# Fitting a nanobody to ClpS

The target is ClpS, the bacterial ATP-dependent Clp protease adapter protein: MSAMNEQDPRHQEGVAVKERPETRKPPMYQVIMHNDDYTPMEFVVGVLQVVFNKSVPVAHEIMLSVHKGGRGMCGVFPHEVAVAKMNKVHKMARANQFPLRCSVEAT

The starting binder is a nanobody: QVQLVESGGALVQPGGSLRLSCAASGFSVSAFGMRWYRQAPGKEREWVAGMNSFVSKISYEDSVKGRFTISRDDARNTVYLQMNSLKPEDTAVYYCNVMLDDDYWGQGTQVTVSS

Predicted complex (target, then binder):
């Protein structure tokens, strides 16, 4: 039996159990950067260059997406790599006293 | 990759002047705080000057105030340390530094102030 949270569709029960055909492909994750009112735009561009290897024009485009749209996609990676990049962003931001945050989301 | 390369160190007489350069790659000098340190023989590395790009704050160690000036050229992605009125006690290897997720250092450039 599951509560909605821990047994997501991951289920509960029923007479028939459906088999899922998605057993081979490893999932990829996107790293999403979120807007805040305190992190300077130049810092965001710098982080995108250092952590995600973006060129200046591409980093600037992503920064504008974060600023204007509330979020920007920084790159797509295997889970461990996505988490490591997210953690590096947070470490850089906190070392520079900014609240900048990223999240890792399934694609 | 992050890289810092210092240059401009030389042998100079007391009272002379030098300008050190720190060429940065892998990040923009305008996005992060940049600092100069120095290390004299047998001593620990000591902070000399720093600039915080976000609030345009520049600060200096007391013994160099009025003699040294830190500056930045964003187009060349380079930080400078102009050193005037040099004294023998300024003799050291000078290092450029940036804090990203950790401290990154250049290889250093030797400044020798001697008759």
């Amino acid at each position: 039996m599951s509560a909605m949270n821990e047994q997501d569709p991951r289920h509960q029960e029923g007479v028939a159990v459906k088999e899922r055909p998605e057993t081979r492909k490893p999932p990829m994750y996107q790293v999403i950067m979120h807007n805040d009112d305190y992190t300077p735009m130049e810092f965001v561009v710098g982080v995108l260059q250092v952590v995600f290897n973006k060129s200046v024009p591409v980093a600037h485009e992503i920064m504008l997406s974060v600023h204007k749209g509330g979020r920007g996609m920084c790159g797509v990676f295997p889970h461990e790599v996505a988490v490591a990049k997210m953690n590096k962003v947070h470490k850089m931001a906190r070392a520079n006293q900014f609240p900048l945050r990223c999240s890792v989301e399934a694609t | 990759q992050v890289q810092l390369v210092e240059s401009g160190g030389a042998l100079v007489q007391p009272g002379g002047s030098l300008r050190l350069s720190c060429a940065a790659s892998g990040f923009s000098v305008s996005a992060f705080g940049m600092r100069w340190y120095r290390q004299a023989p047998g001593k620990e590395r000591e902070w000399v000057a720093g600039m915080n790009s976000f609030v345009s704050k520049i600060s200096y160690e007391d013994s160099v105030k009025g003699r040294f000036t830190i500056s930045r050229d964003d187009a060349r992605n380079t930080v400078y340390l102009q050193m005037n009125s040099l004294k023998p006690e300024d003799t050291a290897v000078y290092y450029c530094n940036v804090m990203l997720d950790d401290d990154y250092w250049g290889q250093g450039t030797q400044v020798t102030v001697s008759s």

Numbering is sequential along each chain, not by an antibody scheme. All structures and binding changes here are computed predictions, not measurements.

The site on ClpS is mostly helical. Phe43, Gly46, Val47, Val50, Met92 and Ala95 offer nonpolar surface, as do the loop residues Pro40 and Phe98. Glu42, Gln49, Lys88, Lys91 and Asn96 supply polar groups.

In the binder's CDR1 loop, Phe32 rests against target Phe43, Gly46, Val50 and Met92, and Ser28 hydrogen-bonds to target Gln49. Phe54 in CDR2 meets target Pro40. In CDR3, Met99 touches target Ala95, and Asp101 forms a salt bridge with target Lys88. Each trial alters the reference, the best design so far.

## 1. Phe54→Leu

Binder Phe54 touches target Pro40. What should we expect from a smaller leucine? Roughly unchanged predicted binding, so the reference stays. Leu54 makes no steady contact, suggesting that the ring contributes little here.

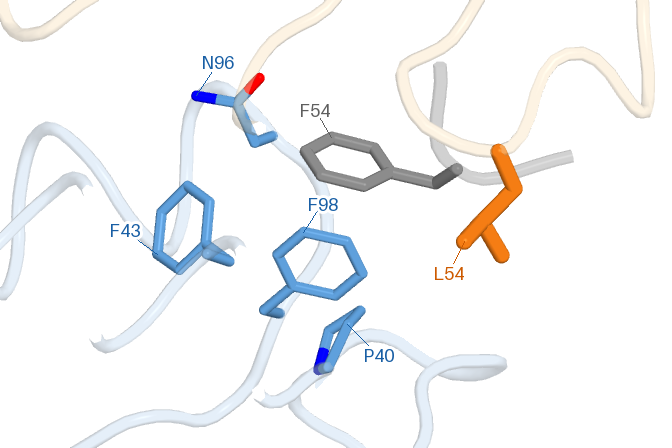
Phe54→Leu, with the old side chain gray, the new one orange, and target Pro40, Phe43, Asn96 and Phe98 blue. In every panel, a dashed line is a polar contact in that particular model; a bond that most other predictions lack is treated as absent in the text.

## 2. Met99→Val

Binder Met99 lies against target Ala95. Should we worry about shortening it to valine? No, predicted binding improves greatly, and this becomes the reference.

Val99 keeps that contact and adds a backbone hydrogen bond to target Asn96. Valine is compact and branches close to the backbone, so it may help the loop settle against the helix with less flexibility to lose than methionine.

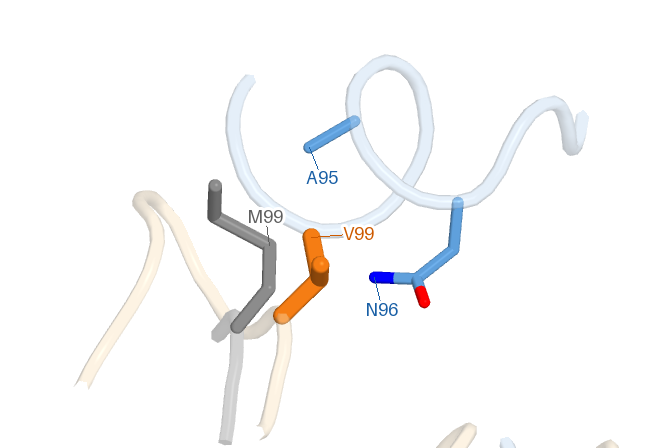
Met99→Val beside target Ala95 and Asn96.

## 3. Ser30→His, Phe32→Ile, Phe54→Ile

Binder Ser30 grazes target Glu42, while Phe32 covers the nonpolar patch and Phe54 now meets target Pro40, Phe43 and Phe98. Do these replacements give better affinity? No, predicted affinity is far poorer, with no reliable pose. Isoleucine may cover the patch less well than a broad ring, though no single replacement can be blamed.

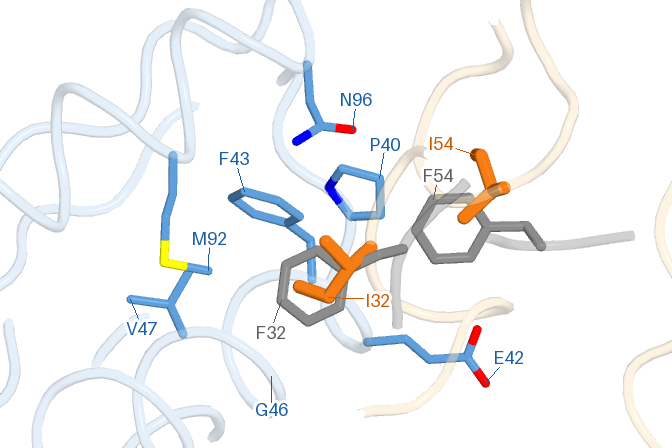
Phe32→Ile and Phe54→Ile with target residues including Pro40, Phe43 and Met92.

## 4. Gly33→Tyr, Val99→Glu

Binder Gly33 brushes target Asn96, and Val99 holds target Ala95 and Asn96. What happens with tyrosine and glutamate there? Predicted affinity falls sharply, and the binder cannot be placed with confidence. Burying a charge against alanine is a plausible cost, but the tyrosine could also matter.

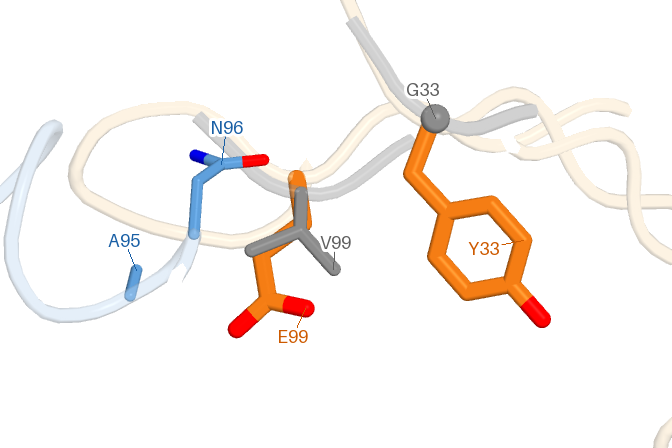
Val99→Glu and Gly33→Tyr near target Ala95 and Asn96.

## 5. Ser30→Arg, Phe32→Thr, Ser53→Asn

Of these binder residues, only Phe32 has substantial contacts, around target Phe43 and Met92. How does binding shift when all three change? Far downward in the prediction, leaving the pose uncertain. As in trial 3, losing the Phe32 ring is a suspect, since small, polar threonine offers much less nonpolar surface.

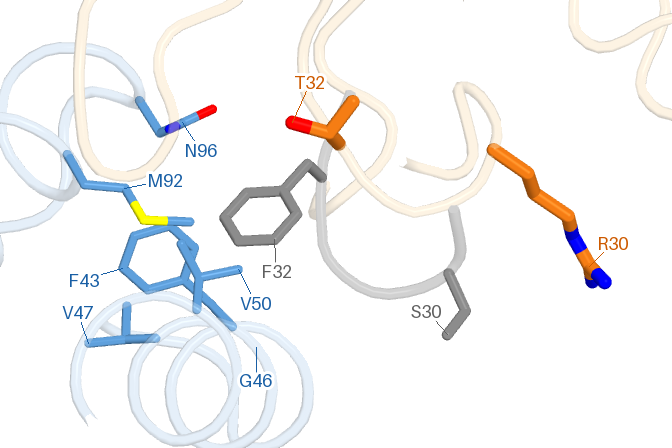
Phe32→Thr and Ser30→Arg with target residues including Phe43, Val50 and Met92.

## 6. Gly33→Tyr, Val99→Met

Binder Gly33 and Val99 sit by target Asn96, with the valine also on Ala95. Does this pairing leave affinity intact? No, predicted affinity drops steeply.

Both positions keep their contacts, and binder Asp101 gains one with target Met92, so contacts do not explain the drop. Undoing trial 2 is a likely contributor. Met99 makes the backbone bond here too, so valine's advantage seems to go beyond that bond.

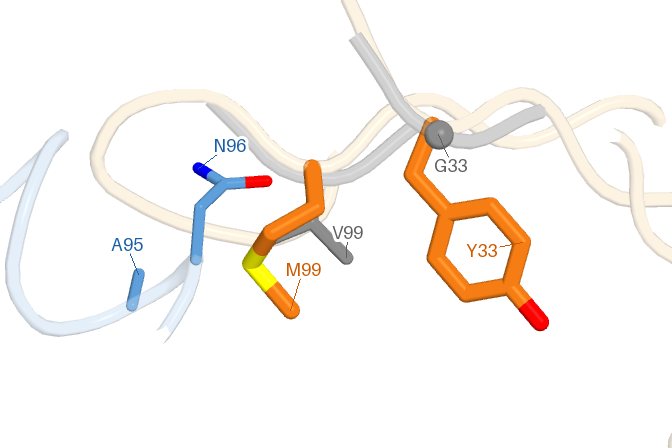
Val99→Met and Gly33→Tyr beside target Ala95 and Asn96.

## 7. Phe54→Arg

Binder Phe54 rests on target Pro40, Phe43 and Phe98. What would you expect from a charged arginine? Predicted binding is about the same, and the reference stays. Arg54 keeps only the Pro40 contact, again suggesting that this ring is dispensable.

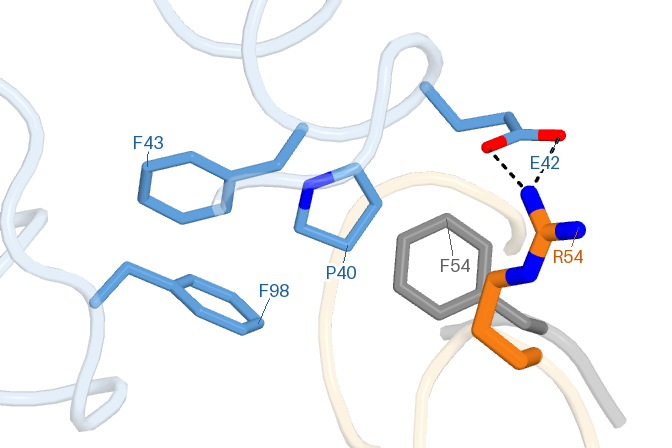
Phe54→Arg with target Pro40, Glu42, Phe43 and Phe98.

## 8. Gly33→Val, Val55→Gly

Binder Gly33 scarcely reaches target Asn96, and binder Val55 has no steady contact. Might exchanging them wreck binding? No, predicted binding improves, and both replacements enter the reference.

Neither new residue steadily touches ClpS, and binder Phe32 loses target Val50. The contacts do not explain the gain; a change in loop flexibility might.

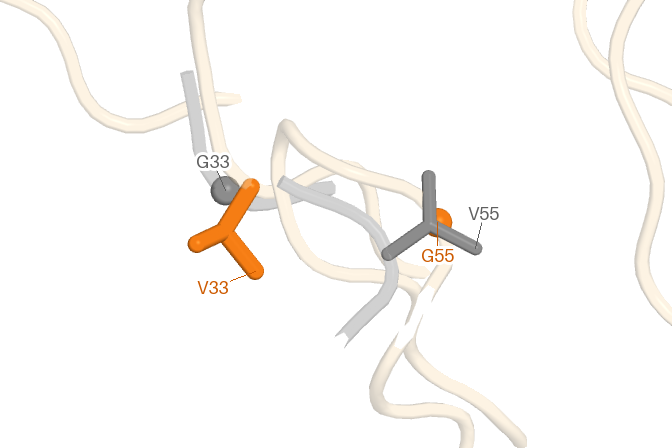
Gly33→Val and Val55→Gly, with no target residue close enough to draw.

## 9. Val99→Gln, Leu100→Ala

Binder Val99 and Leu100 lie on target Ala95 and Met92 respectively, and both make backbone hydrogen bonds to target Asn96. Do glutamine and alanine improve on them? No, predicted affinity is much poorer, with no dependable pose. Making one side chain polar and trimming its neighbor probably undermines CDR3's nonpolar packing.

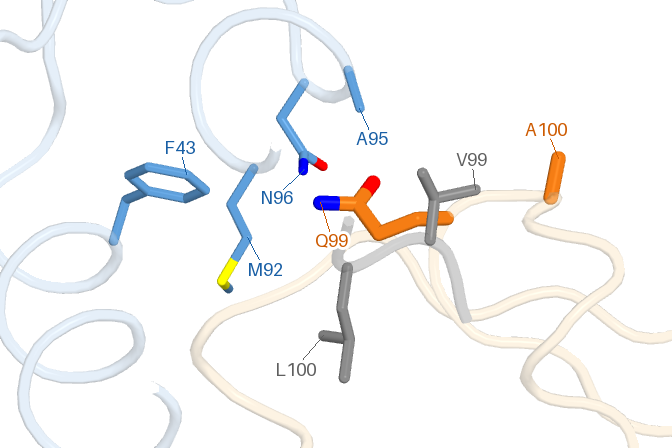
Val99→Gln and Leu100→Ala laid onto the earlier pose, with target Phe43, Met92, Ala95 and Asn96.

## 10. Gly26→Ala, Ser28→Thr, Phe54→Tyr

In the binder, Gly26 skims target Val50, Ser28 bonds to target Gln49, and Phe54 meets target Pro40 and Glu42. What happens when each grows slightly? Predicted affinity falls a long way.

Thr28 keeps its bond, Tyr54 touches target Pro40 and Phe98, and binder Ser30 and Ala31 gain contacts with target Glu42. However, binder Leu100 loses its backbone bond to target Asn96, perhaps signaling a less favorable seating of CDR3.

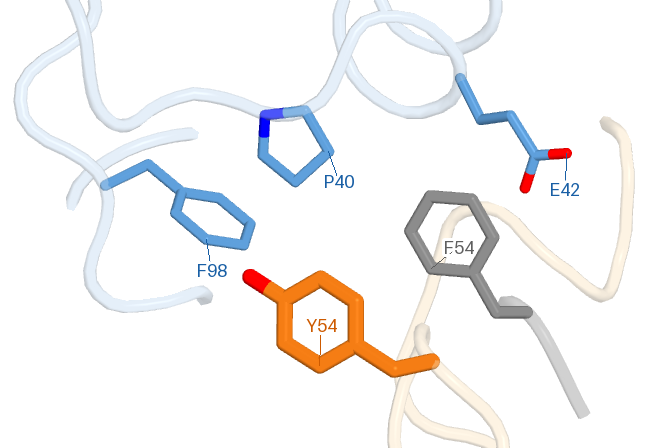
Phe54→Tyr with target Pro40, Glu42 and Phe98.

## 11. Ser30→Asn

Binder Ser30 only brushes target Glu42. Does asparagine shift binding? Not appreciably in the prediction, so serine stays. Asn30 makes the same glancing contact, as might be expected of a polar swap at the rim.

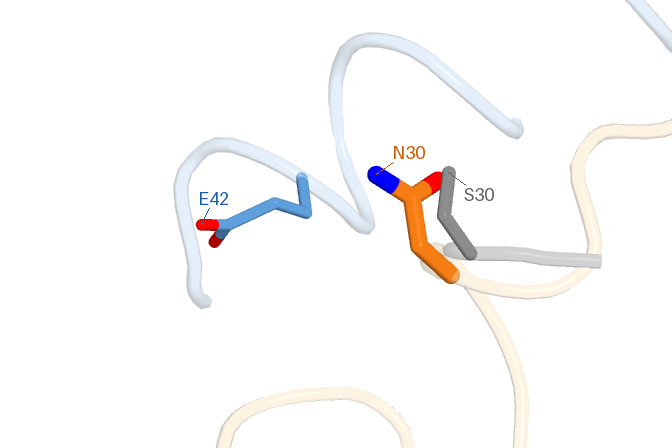
Ser30→Asn beside target Glu42.

## 12. Val33→Tyr, Phe54→Pro, Leu100→Met

In the binder, Val33 has no steady contact, Phe54 touches target Pro40 and Glu42, and Leu100 engages target Met92 and Asn96. Is affinity unchanged when all three are replaced? No, predicted affinity increases, and all three are kept.

Tyr33 makes a backbone hydrogen bond to target Asn96, and Pro54 retains target Pro40. Met100 gives up leucine's backbone bond but spans target Val50 and Met92. Binder Phe32 gains target Val47 and Val50, and binder Ser53 reaches target Phe98, while binder Ser28 loses its bond. Broader nonpolar packing may explain the gain, though the credit cannot be divided.

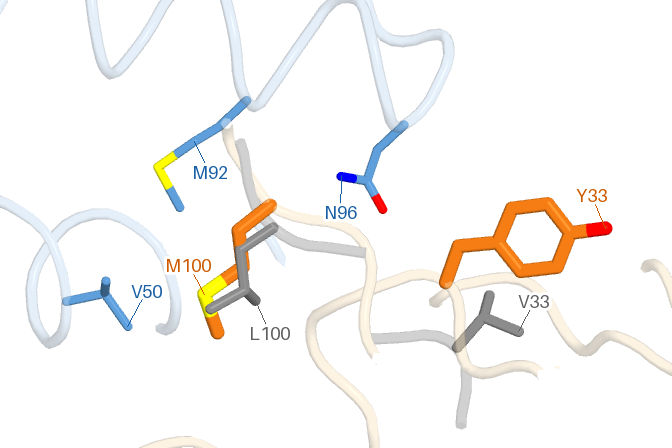
Leu100→Met and Val33→Tyr with target Val50, Met92 and Asn96.

## 13. Val99→Gln

Binder Val99 still holds target Ala95 and Asn96. What should we expect from glutamine alone? Much weaker predicted binding.

Gln99 keeps both contacts and adds a hydrogen bond to the backbone of target Ala95, but binder Phe32 loses target Val47. The extra bond probably cannot repay the cost of fitting a longer, polar side chain here.

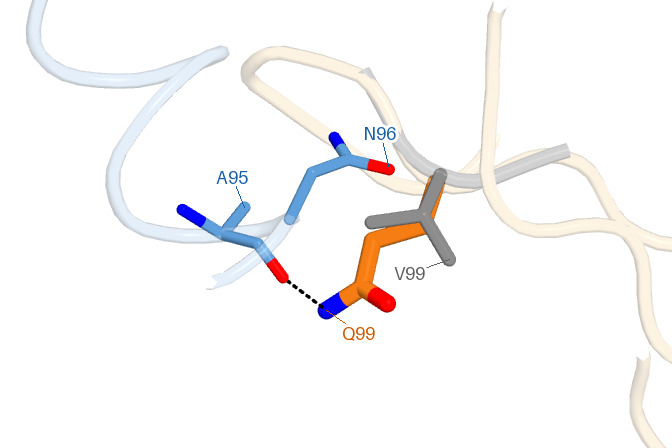
Val99→Gln beside target Ala95 and Asn96.

## 14. Tyr33→Leu

Binder Tyr33 bonds through its backbone to target Asn96. Should losing its ring worry us? No, binding is predicted to strengthen, and Leu33 joins the reference. The backbone bond survives, as it needs no ring. Leucine may suit the loop better, but the unchanged contacts do not say why.

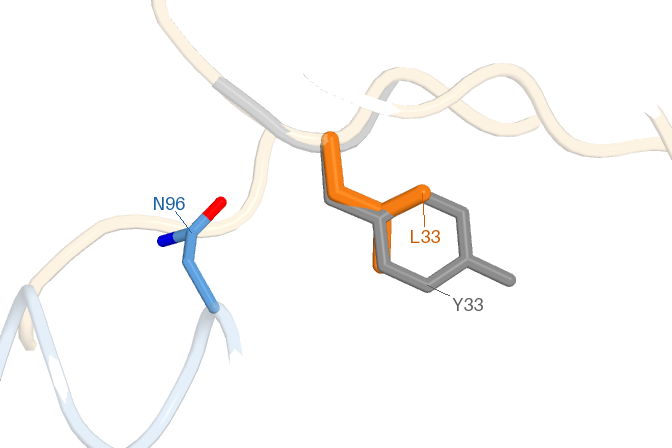
Tyr33→Leu beside target Asn96.

## 15. Val99→Leu

Binder Val99 sits against target Ala95. Does leucine, also nonpolar but one carbon larger, give better affinity? No, predicted affinity is poorer.

Leu99 keeps valine's contacts, and binder Met100 gains a backbone bond to target Asn96 as binder Leu33 loses its own. Binder Ser53 also leaves target Phe98, and binder Asp102 loses a salt bridge to target Lys91. The extra bulk seems to nudge the wider interface.

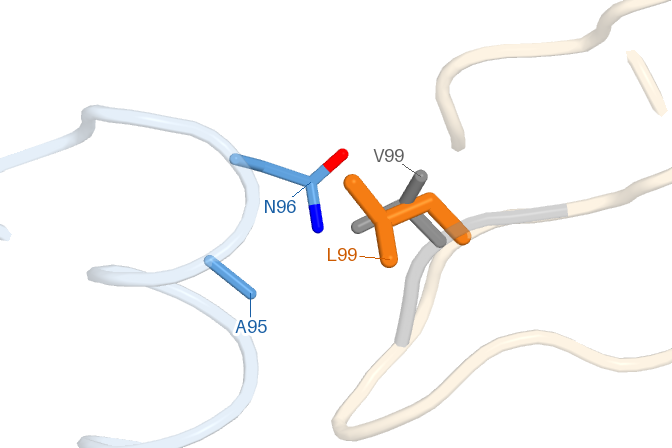
Val99→Leu beside target Ala95 and Asn96.

## 16. Ala31→Ser

Binder Ala31 lightly touches target Glu42, Phe43 and Gly46. What happens when it gains a hydroxyl? Predicted affinity falls. Ser31 hydrogen-bonds to the backbone of target Glu42, but stripping water from the hydroxyl may cost more than that bond returns.

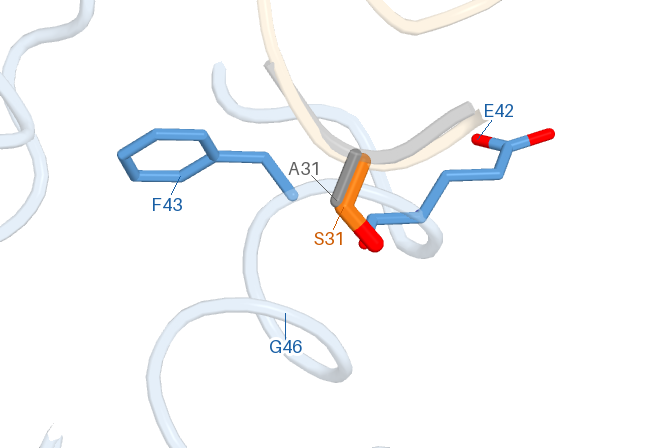
Ala31→Ser with target Glu42, Phe43 and Gly46.

## 17. Leu33→His, Val99→Trp, Asp101→Gln

Binder Leu33 and Val99 bond to target Asn96, while binder Asp101 pairs with target Lys88 and touches Lys91 and Met92. Which way does binding shift? Steeply downward in the prediction, with no trustworthy pose. Crowding by tryptophan and loss of the salt bridge are plausible causes, though neither is isolated.

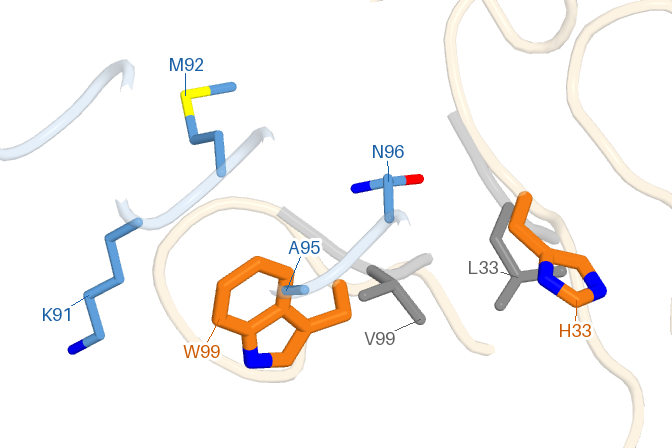
Val99→Trp and Leu33→His laid onto the earlier pose, with target Lys91, Met92, Ala95 and Asn96.

## 18. Ser53→Met, Pro54→Phe

Binder Ser53 and Pro54 meet target Phe98 and Pro40 respectively. Do larger side chains leave affinity intact? No, predicted affinity drops greatly.

Both contacts persist and Phe54 adds target Glu42, but binder Leu33 loses its backbone bond to target Asn96. Earlier references carried Phe54, so the trouble may lie with methionine or the changed surroundings.

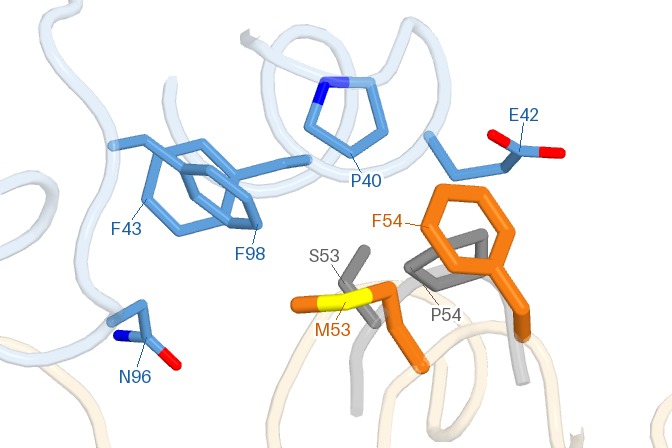
Ser53→Met and Pro54→Phe with target residues including Pro40, Glu42 and Phe98.

## 19. Gly26→Ser, Asp102→Glu

Binder Gly26 grazes target Val50, and binder Asp102 pairs with target Lys91. What would you expect from these replacements? About equal predicted binding, so neither is kept. Ser26 remains marginal and Glu102 has no steady contact, suggesting that this salt bridge adds little.

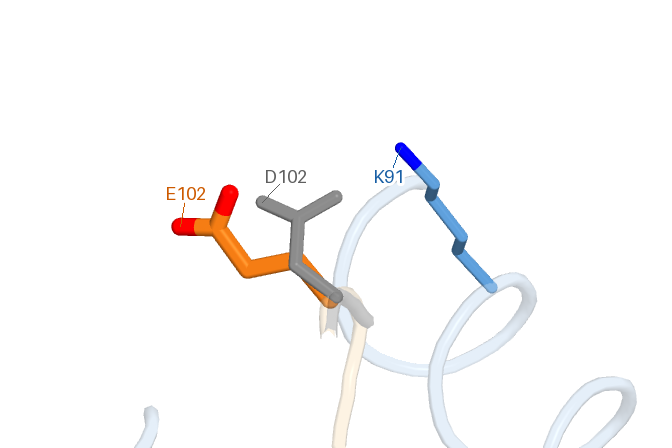
Asp102→Glu near target Lys91.

## What ClpS wants from a binder

The best design comes from trial 14 and carries Gly33→Leu, Phe54→Pro, Val55→Gly, Met99→Val and Leu100→Met. Its interface is confidently modelled, and its predicted binding is far better than the start's.

Its sequence is: QVQLVESGGALVQPGGSLRLSCAASGFSVSAFLMRWYRQAPGKEREWVAGMNSPGSKISYEDSVKGRFTISRDDARNTVYLQMNSLKPEDTAVYYCNVVMDDDYWGQGTQVTVSS

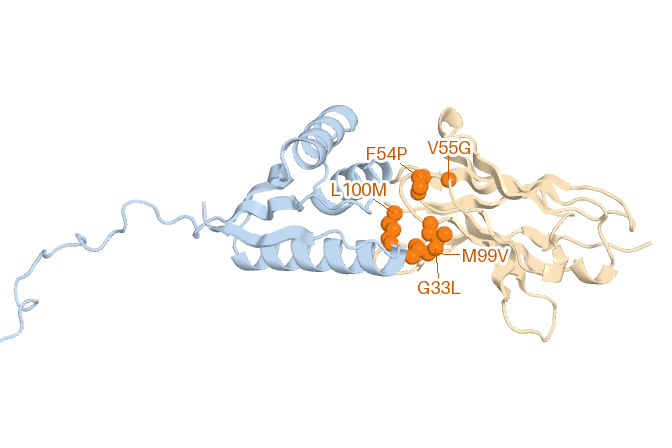
The final complex, with ClpS pale blue, the binder pale orange, and side chains that differ from the start as orange spheres.

The predictions favor a nonpolar center, with binder Phe32 across target Phe43, Gly46, Val47, Val50 and Met92, and binder Met100 sharing the last two. The clearest preference is for compact valine at binder position 99, against target Ala95. Around these, binder Leu33 and Val99 make backbone bonds to target Asn96, binder Asp101 pairs with target Lys88, and the binder's small Ser53 and Pro54 meet target Phe98 and Pro40.

The predictions argue against longer or polar side chains at binder position 99 and a hydroxyl at 31. Removing Phe32 also looks costly, although it is only tried alongside other replacements. Extra hydrogen bonds are not reliably rewarded, and at this site a close fit appears to count for more.